Scientist: The target is ribosome-binding factor A from Bryobacteraceae: MDPLRTRRVAEKMREELSELIRYESDDPRIHQVEVTEVVVSPDMRQADVLVVLPQKAEERVLALAGLESAKGYLRHQLMQRLELFRMPELRFKSNVGSAQSAPIERLLRRVRRGRPKADPGPLPE
The starting design is a 66-residue minibinder: SPPYRNPPDELLFNSPSVEEAERRFARFLDTLAENLGGRDDPEYQRAAAALRREMREAIRDYRAAQ

This is the structural model for those sequences.
């Protein structure tokens, strides 16, 4: 694969992902995630998507969960917008090297925000 | 606005099979490890243990509803 072409594809992916996440997603877990760089493998099998994640560990886990849930949608949109017939697997990576993790995810679920959750928690309505 | 879910429930809801959901779950745990300081990081281990427990419960509930 031509390295210059791979870098051009990666930059276009970065631009489209930024637009999809910032302006077209309603998922509150990822709405504020910033995509800083995309690195595509030479064989076009993997794309590392470098993102800025929240500092708080609980928000960081929620953001990664939201990105994982959206991965299929994002992949599909990228294929259409970039007219690619070979679409790499998206892998999300933090652009910050040493983030300190905070409380476990279960503690976050104890805090009721006043918005009901349809999760299968201990008390089904 | 749709309710949020932990990854085990979302993966089972959005995958064509339990096997595919389990494969995607393993990939998600890899992503968490990379972003929380590696497999040996205590924060990763704590989150992963909770998520694995939730995944087992979600699969059990899914199968009971078949």
């Amino acid at each position: 694969m031509d390295p210059l072409r791979t870098r051009r594809v990666a930059e276009k992916m970065r631009e489209e992902l930024s637009e999809l996440i910032r302006y077209e997603s309603d998922d509150p877990r990822i709405h504020q995630v910033e995509v800083t760089e995309v690195v595509v493998s030479p064989d076009m099998r993997q794309a590392d998507v470098l993102v800025v994640l929240p500092q708080k560990a609980e928000e960081r886990v929620l953001a990664l969960a939201g990105l994982e849930s959206a991965k299929g949608y994002l992949r599909h949109q990228l294929m259409q917008r970039l007219e690619l017939f070979r679409m790499p697997e998206l892998r999300f990576k933090s652009n910050v090297g040493s983030a300190q993790s905070a409380p476990i995810e279960r503690l976050l679920r104890r805090v009721r925000r006043g918005r009901p959750k349809a999760d299968p928690g201990p008390l089904p309505e | 606005s749709p309710p949020y879910r932990n990854p085990p429930d979302e993966l089972l809801f959005n995958s064509p099979s339990v096997e595919e959901a389990e494969r995607r779950f393993a990939r998600f745990l890899d992503t968490l490890a990379e972003n929380l300081g590696g497999r040996d990081d205590p924060e990763y281990q704590r989150a992963a243990a909770a998520l694995r427990r939730e995944m087992r419960e979600a699969i059990r509930d899914y199968r009971a509803a078949q």
Where do they meet?

Colleague: At a target helix running through Ala57 to Ser69, a strand spanning Arg91 to Ser94, and the loop residue Arg29. All structures and effects on binding here come from computation, not laboratory measurement.

Scientist: The binder's Arg5 hydrogen-bonds through its backbone to target Arg29, while its Glu43 has no steady contact. What's the verdict on Arg5→Lys + Glu43→Asn?

Colleague: Neutral, with predicted binding about unchanged. The variant has no reliable placement, so its contacts are unknown.

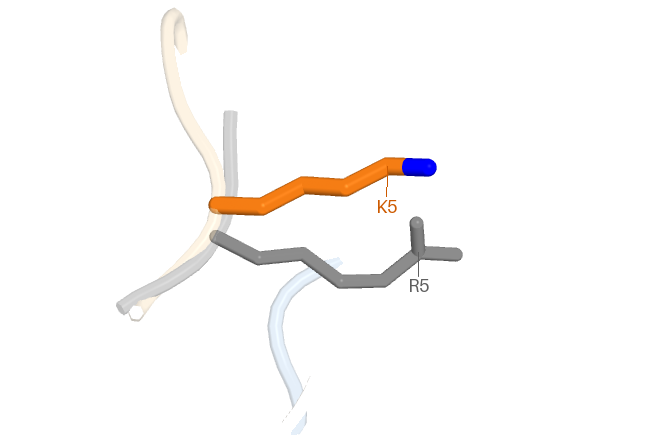
Arg5→Lys on the earlier pose, with the old side chain gray, the new orange, and no target residue (blue in other close-ups) near enough to draw. These views use one predicted model apiece and draw its polar contacts as dashes; the text follows the consensus of the predictions, so the two can differ.

Scientist: Good or bad for binding: Glu43→Tyr, at that same unengaged position?

Colleague: Neither, in the predictions. The pose is uncertain here too, so the starting design stays.

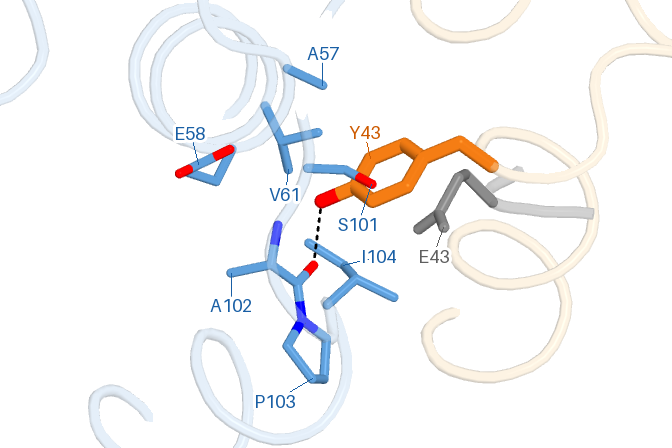
Glu43→Tyr with target Ala57, Glu58, Val61 and Ser101 to Ile104.

Scientist: Suppose someone swapped in Glu34→Lys, where the glutamate forms a salt bridge with target Arg91. Would that be an upgrade?

Colleague: No, a predicted downgrade. No dependable pose emerges, but putting a positive charge beside arginine plausibly turns attraction into repulsion.

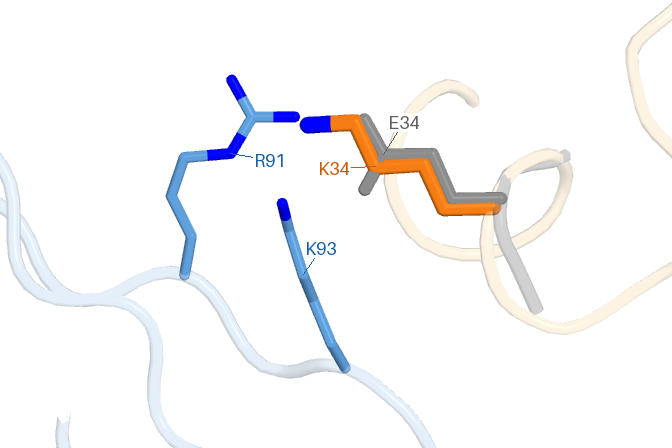
Glu34→Lys on the earlier pose, with target Arg91 and Lys93.

Scientist: What's the verdict on Glu34→Val + Leu36→His + Glu43→Lys? Besides Glu34's bridge, that involves Leu36, which rests against target Arg60.

Colleague: Unfavourable, with weaker predicted binding and an unsettled pose. Valine cannot make the bridge and histidine is more polar than leucine, but the blame can't be apportioned.

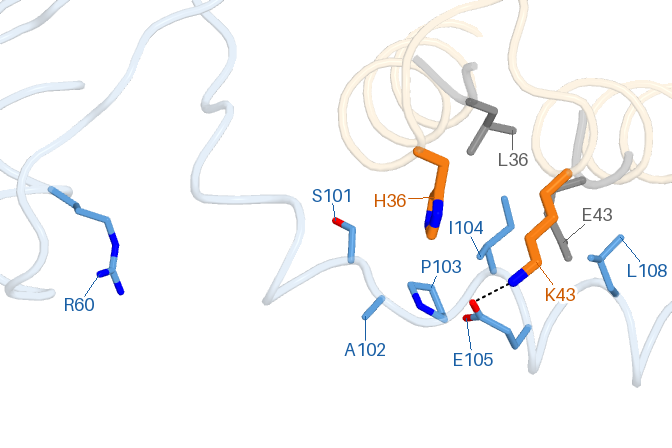
Leu36→His + Glu43→Lys with target Arg60, Ser101 to Glu105, and Leu108.

Scientist: Good or bad: Arg5→Thr + Asp9→His + Phe28→Tyr? Arg5 has its backbone bond, Asp9 has no steady partner, and Phe28 lies against target Leu64, Ala65 and Glu68.

Colleague: Predicted to be bad, with no trustworthy placement. A hydroxyl might suit that largely nonpolar patch poorly, though either other mutation could be responsible.

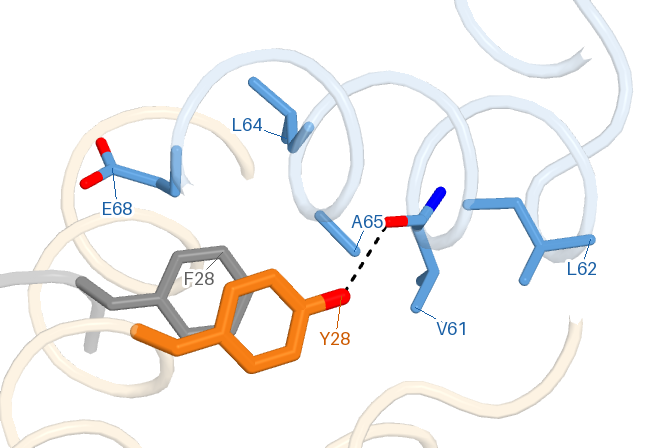
Phe28→Tyr with target Val61, Leu62, Leu64, Ala65 and Glu68.

Scientist: The binder's Glu10 forms a salt bridge with target Arg29 and a hydrogen bond with Ser69. Would Glu10→Trp + Glu43→Asp be an upgrade?

Colleague: No, more of a wash in the predictions. The binder shifts, with Trp10 against target Ser69, and Asp43 touching Ala57 and hydrogen-bonding to Ser101. Gains may offset losses, and the starting design stays.

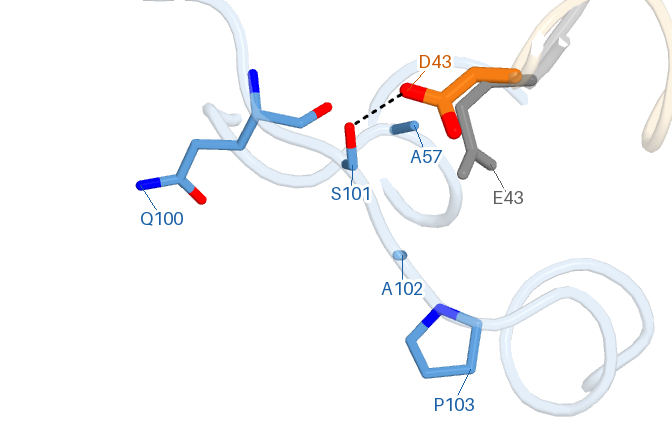
Glu43→Asp with target Ala57 and Gln100 to Pro103.

Scientist: What's the verdict on Glu43→His, replacing that unpartnered glutamate?

Colleague: Favourable: predicted binding improves greatly, making this the best design so far. His43 settles against target Ala57 and the pose shifts, adding hydrogen bonds from binder Tyr4 to the target's Asp26 backbone and from binder Asn6 to Arg29. A compact, mostly neutral ring may suit this spot, but Asp43 also reaches Ala57, so that contact alone doesn't explain the gain.

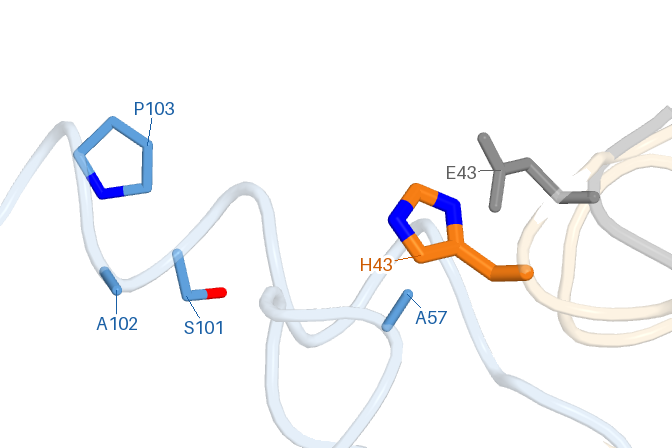
Glu43→His with target Ala57 and Ser101 to Pro103.

Scientist: In this pose, Glu10 simply leans on target Ser69. Good or bad: Glu10→Trp?

Colleague: Bad, by a large predicted margin. Trp10 still touches Ser69 and even hydrogen-bonds to its backbone, so the contacts don't account for the drop.

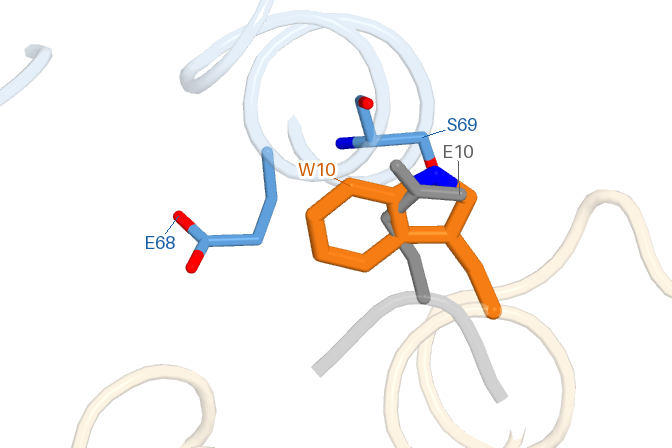
Glu10→Trp with target Glu68 and Ser69.

Scientist: Suppose we take Tyr4→Phe + Pro7→Phe + Arg63→Lys. Tyr4 engages target Asp26, Asp27 and Pro28, Pro7 touches Ala65 and Glu68, and Arg63 has no steady contact. An upgrade?

Colleague: Yes, a predicted upgrade, and all three carry forward. Phe4 lies against target Val61 and makes a backbone hydrogen bond to Arg29, Phe7 covers Ala65 and Glu68, and Lys63 stays unengaged. Binder Glu10 regains its bonds to Arg29 and Ser69, and Arg24 bonds to the target's Glu68 backbone, while Arg5 and Asn6 lose hydrogen bonds. Burying more nonpolar surface may help, though no mutation is isolated.

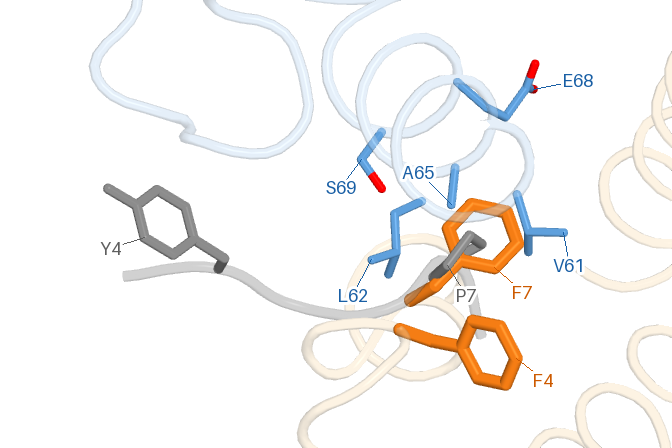
Tyr4→Phe + Pro7→Phe, with the old binder laid onto the new pose, beside target Val61, Leu62, Ala65, Glu68 and Ser69.

Scientist: What's the verdict on Glu10→Trp + Leu36→Phe + Ala49→Glu? Glu10 holds target Arg29 and Ser69, Leu36 touches Ala57 and Arg60, and Ala49 has no lasting contact.

Colleague: Unfavourable, with far weaker predicted binding and no credible pose. Tryptophan cannot make Glu10's salt bridge, but the other mutations may contribute.

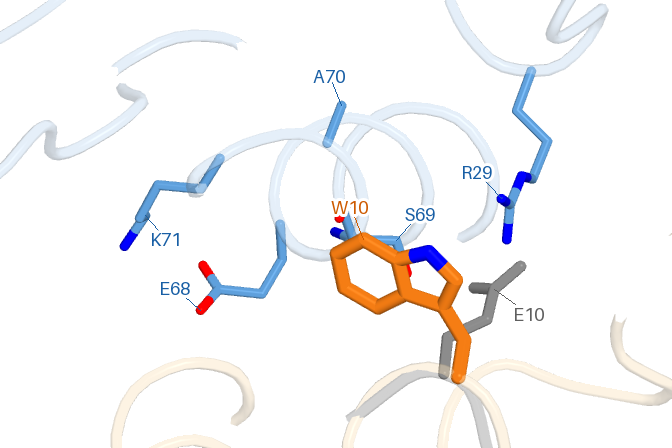
Glu10→Trp on the earlier pose, with target Arg29 and Glu68 to Lys71.

Scientist: Good or bad: Glu10→Trp + Arg52→Glu, changing that same glutamate and an arginine with no steady target contact?

Colleague: Very bad, as modelled, and again the placement is uncertain. Trp10 is the recurring suspect, although the charge reversal could also disturb the binder's fold.

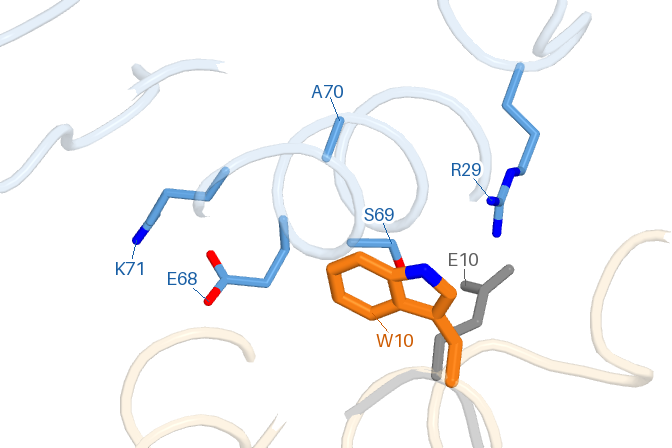
Glu10→Trp overlaid on the earlier pose, near target Arg29, Glu68, Ser69, Ala70 and Lys71.

Scientist: Neither Pro8 nor Tyr62 of the binder steadily touches the target. Would Pro8→Val + Tyr62→Phe be an upgrade?

Colleague: Yes, a predicted upgrade, and the best design so far. Neither new residue engages the target, and binder Arg24 loses its bonds to target Glu68, so contacts don't explain it. Valine suits a helix better than proline, so the benefit might lie within the binder.

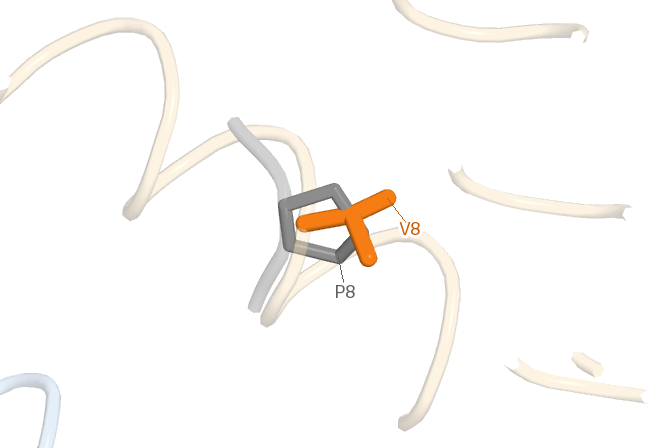
Pro8→Val, with no target residue close enough to draw.

Scientist: What's the verdict on Glu10→Trp alone, with the glutamate still bonded to target Arg29 and Ser69?

Colleague: Unfavourable: predicted binding falls sharply, and no convincing pose remains. The lost salt bridge may matter, but this mutation also hurts in the earlier design lacking that bridge, so bulk may be a problem too. It is tolerated only in the starting design alongside Asp43, where the binder shifts.

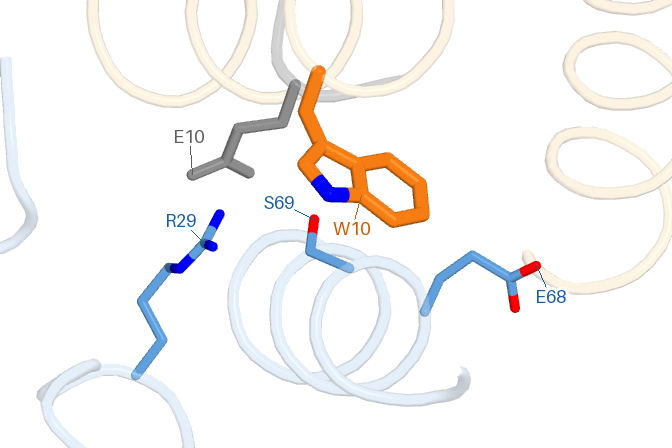
Glu10→Trp with target Arg29, Glu68 and Ser69.

Scientist: Good or bad: Phe13→Asp + Thr31→Ser? Phe13 has no steady contact, and Thr31 only grazes target Leu64 and Phe92.

Colleague: Good, in the predictions, and both are kept. Asp13 stays unengaged, Ser31 just brushes Phe92, and binder Asn35 gains a hydrogen bond to Phe92's backbone. The smaller serine may let that helix settle against the strand, though Asp13 could equally contribute.

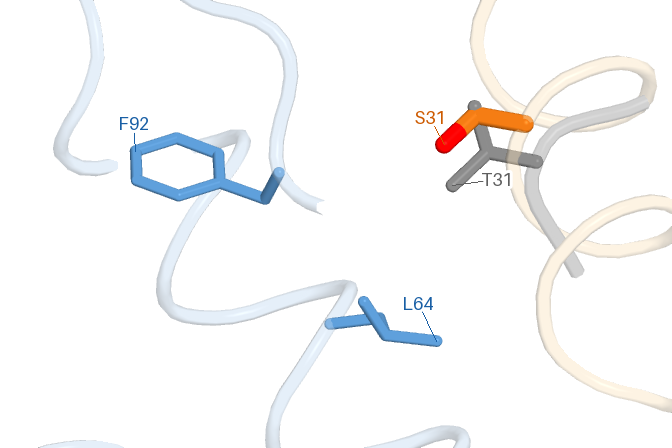
Thr31→Ser with target Leu64 and Phe92.

Scientist: Suppose someone swapped in Phe7→Met + Asn14→Ser + Glu34→Ala. Phe7 covers target Ala65 and Glu68, Asn14 skims Ser69, and Glu34 now only brushes Arg91. An upgrade?

Colleague: No, a large predicted downgrade. Met7 keeps the same partners, but Ser14 and Ala34 make no steady contact. Binder Leu36 picks up target Val61, while Glu10 loses its bridge to Arg29. That loss may matter, as may replacing a rigid ring with a flexible chain.

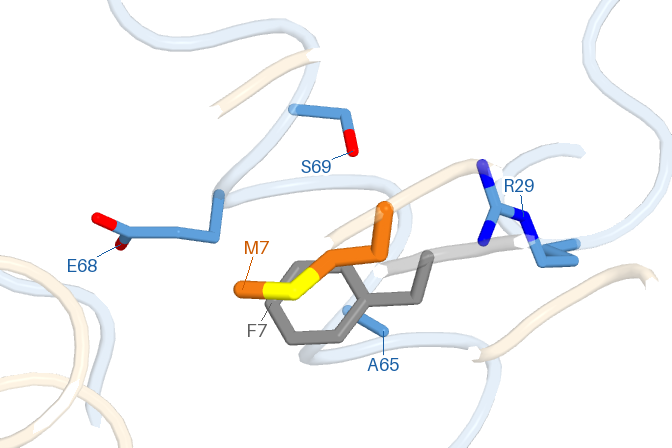
Phe7→Met with target Arg29, Ala65, Glu68 and Ser69.

Scientist: What's the verdict on Phe7→Leu + Phe28→Tyr + Glu34→Ala? Both rings sit on target Ala65 and Glu68, Phe28 also meets Leu64, and Glu34 skims Arg91.

Colleague: Unfavourable, with much weaker predicted binding and no reliable pose. Altering both rings may spoil their fit on the helix, but Ala34's share is unknown.

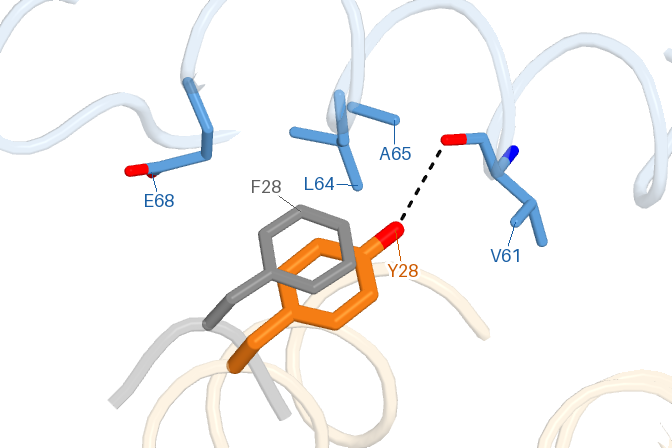
Phe28→Tyr with target Val61, Leu64, Ala65 and Glu68.

Scientist: Which design comes out best overall?

Colleague: The one carrying Tyr4→Phe + Pro7→Phe + Pro8→Val + Phe13→Asp + Thr31→Ser + Glu43→His + Tyr62→Phe + Arg63→Lys. It is predicted to bind far better than the start, with a confidently modelled interface: SPPFRNFVDELLDNSPSVEEAERRFARFLDSLAENLGGRDDPHYQRAAAALRREMREAIRDFKAAQ

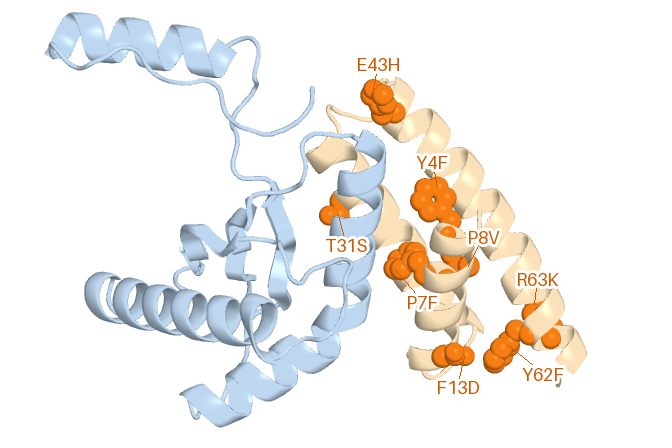
The final complex, with the target pale blue, the binder pale orange, and side chains differing from the start as orange spheres.

Scientist: So what does this target want from a binder?

Colleague: The predictions favor nonpolar cover along the target helix. The binder's Pro3 and Phe4 meet Leu62, its Phe4, Leu32 and Ala47 meet Val61, and its Phe7 and Phe28 cover Ala65 and Glu68. Phe28 and Leu32 also reach Leu64, and Leu36 rests on Arg60.

Around that patch, they favor binder Glu10 for target Arg29 and Ser69, and binder Asn35 for the backbone of Phe92 and Ser94. Histidine at binder position 43, against Ala57, gives the clearest single gain.

They argue against tryptophan at binder position 10 and lysine at 34, near target Arg91. Replacing Phe7, Phe28 or Leu36 also looks risky, though that evidence comes only from combined mutations.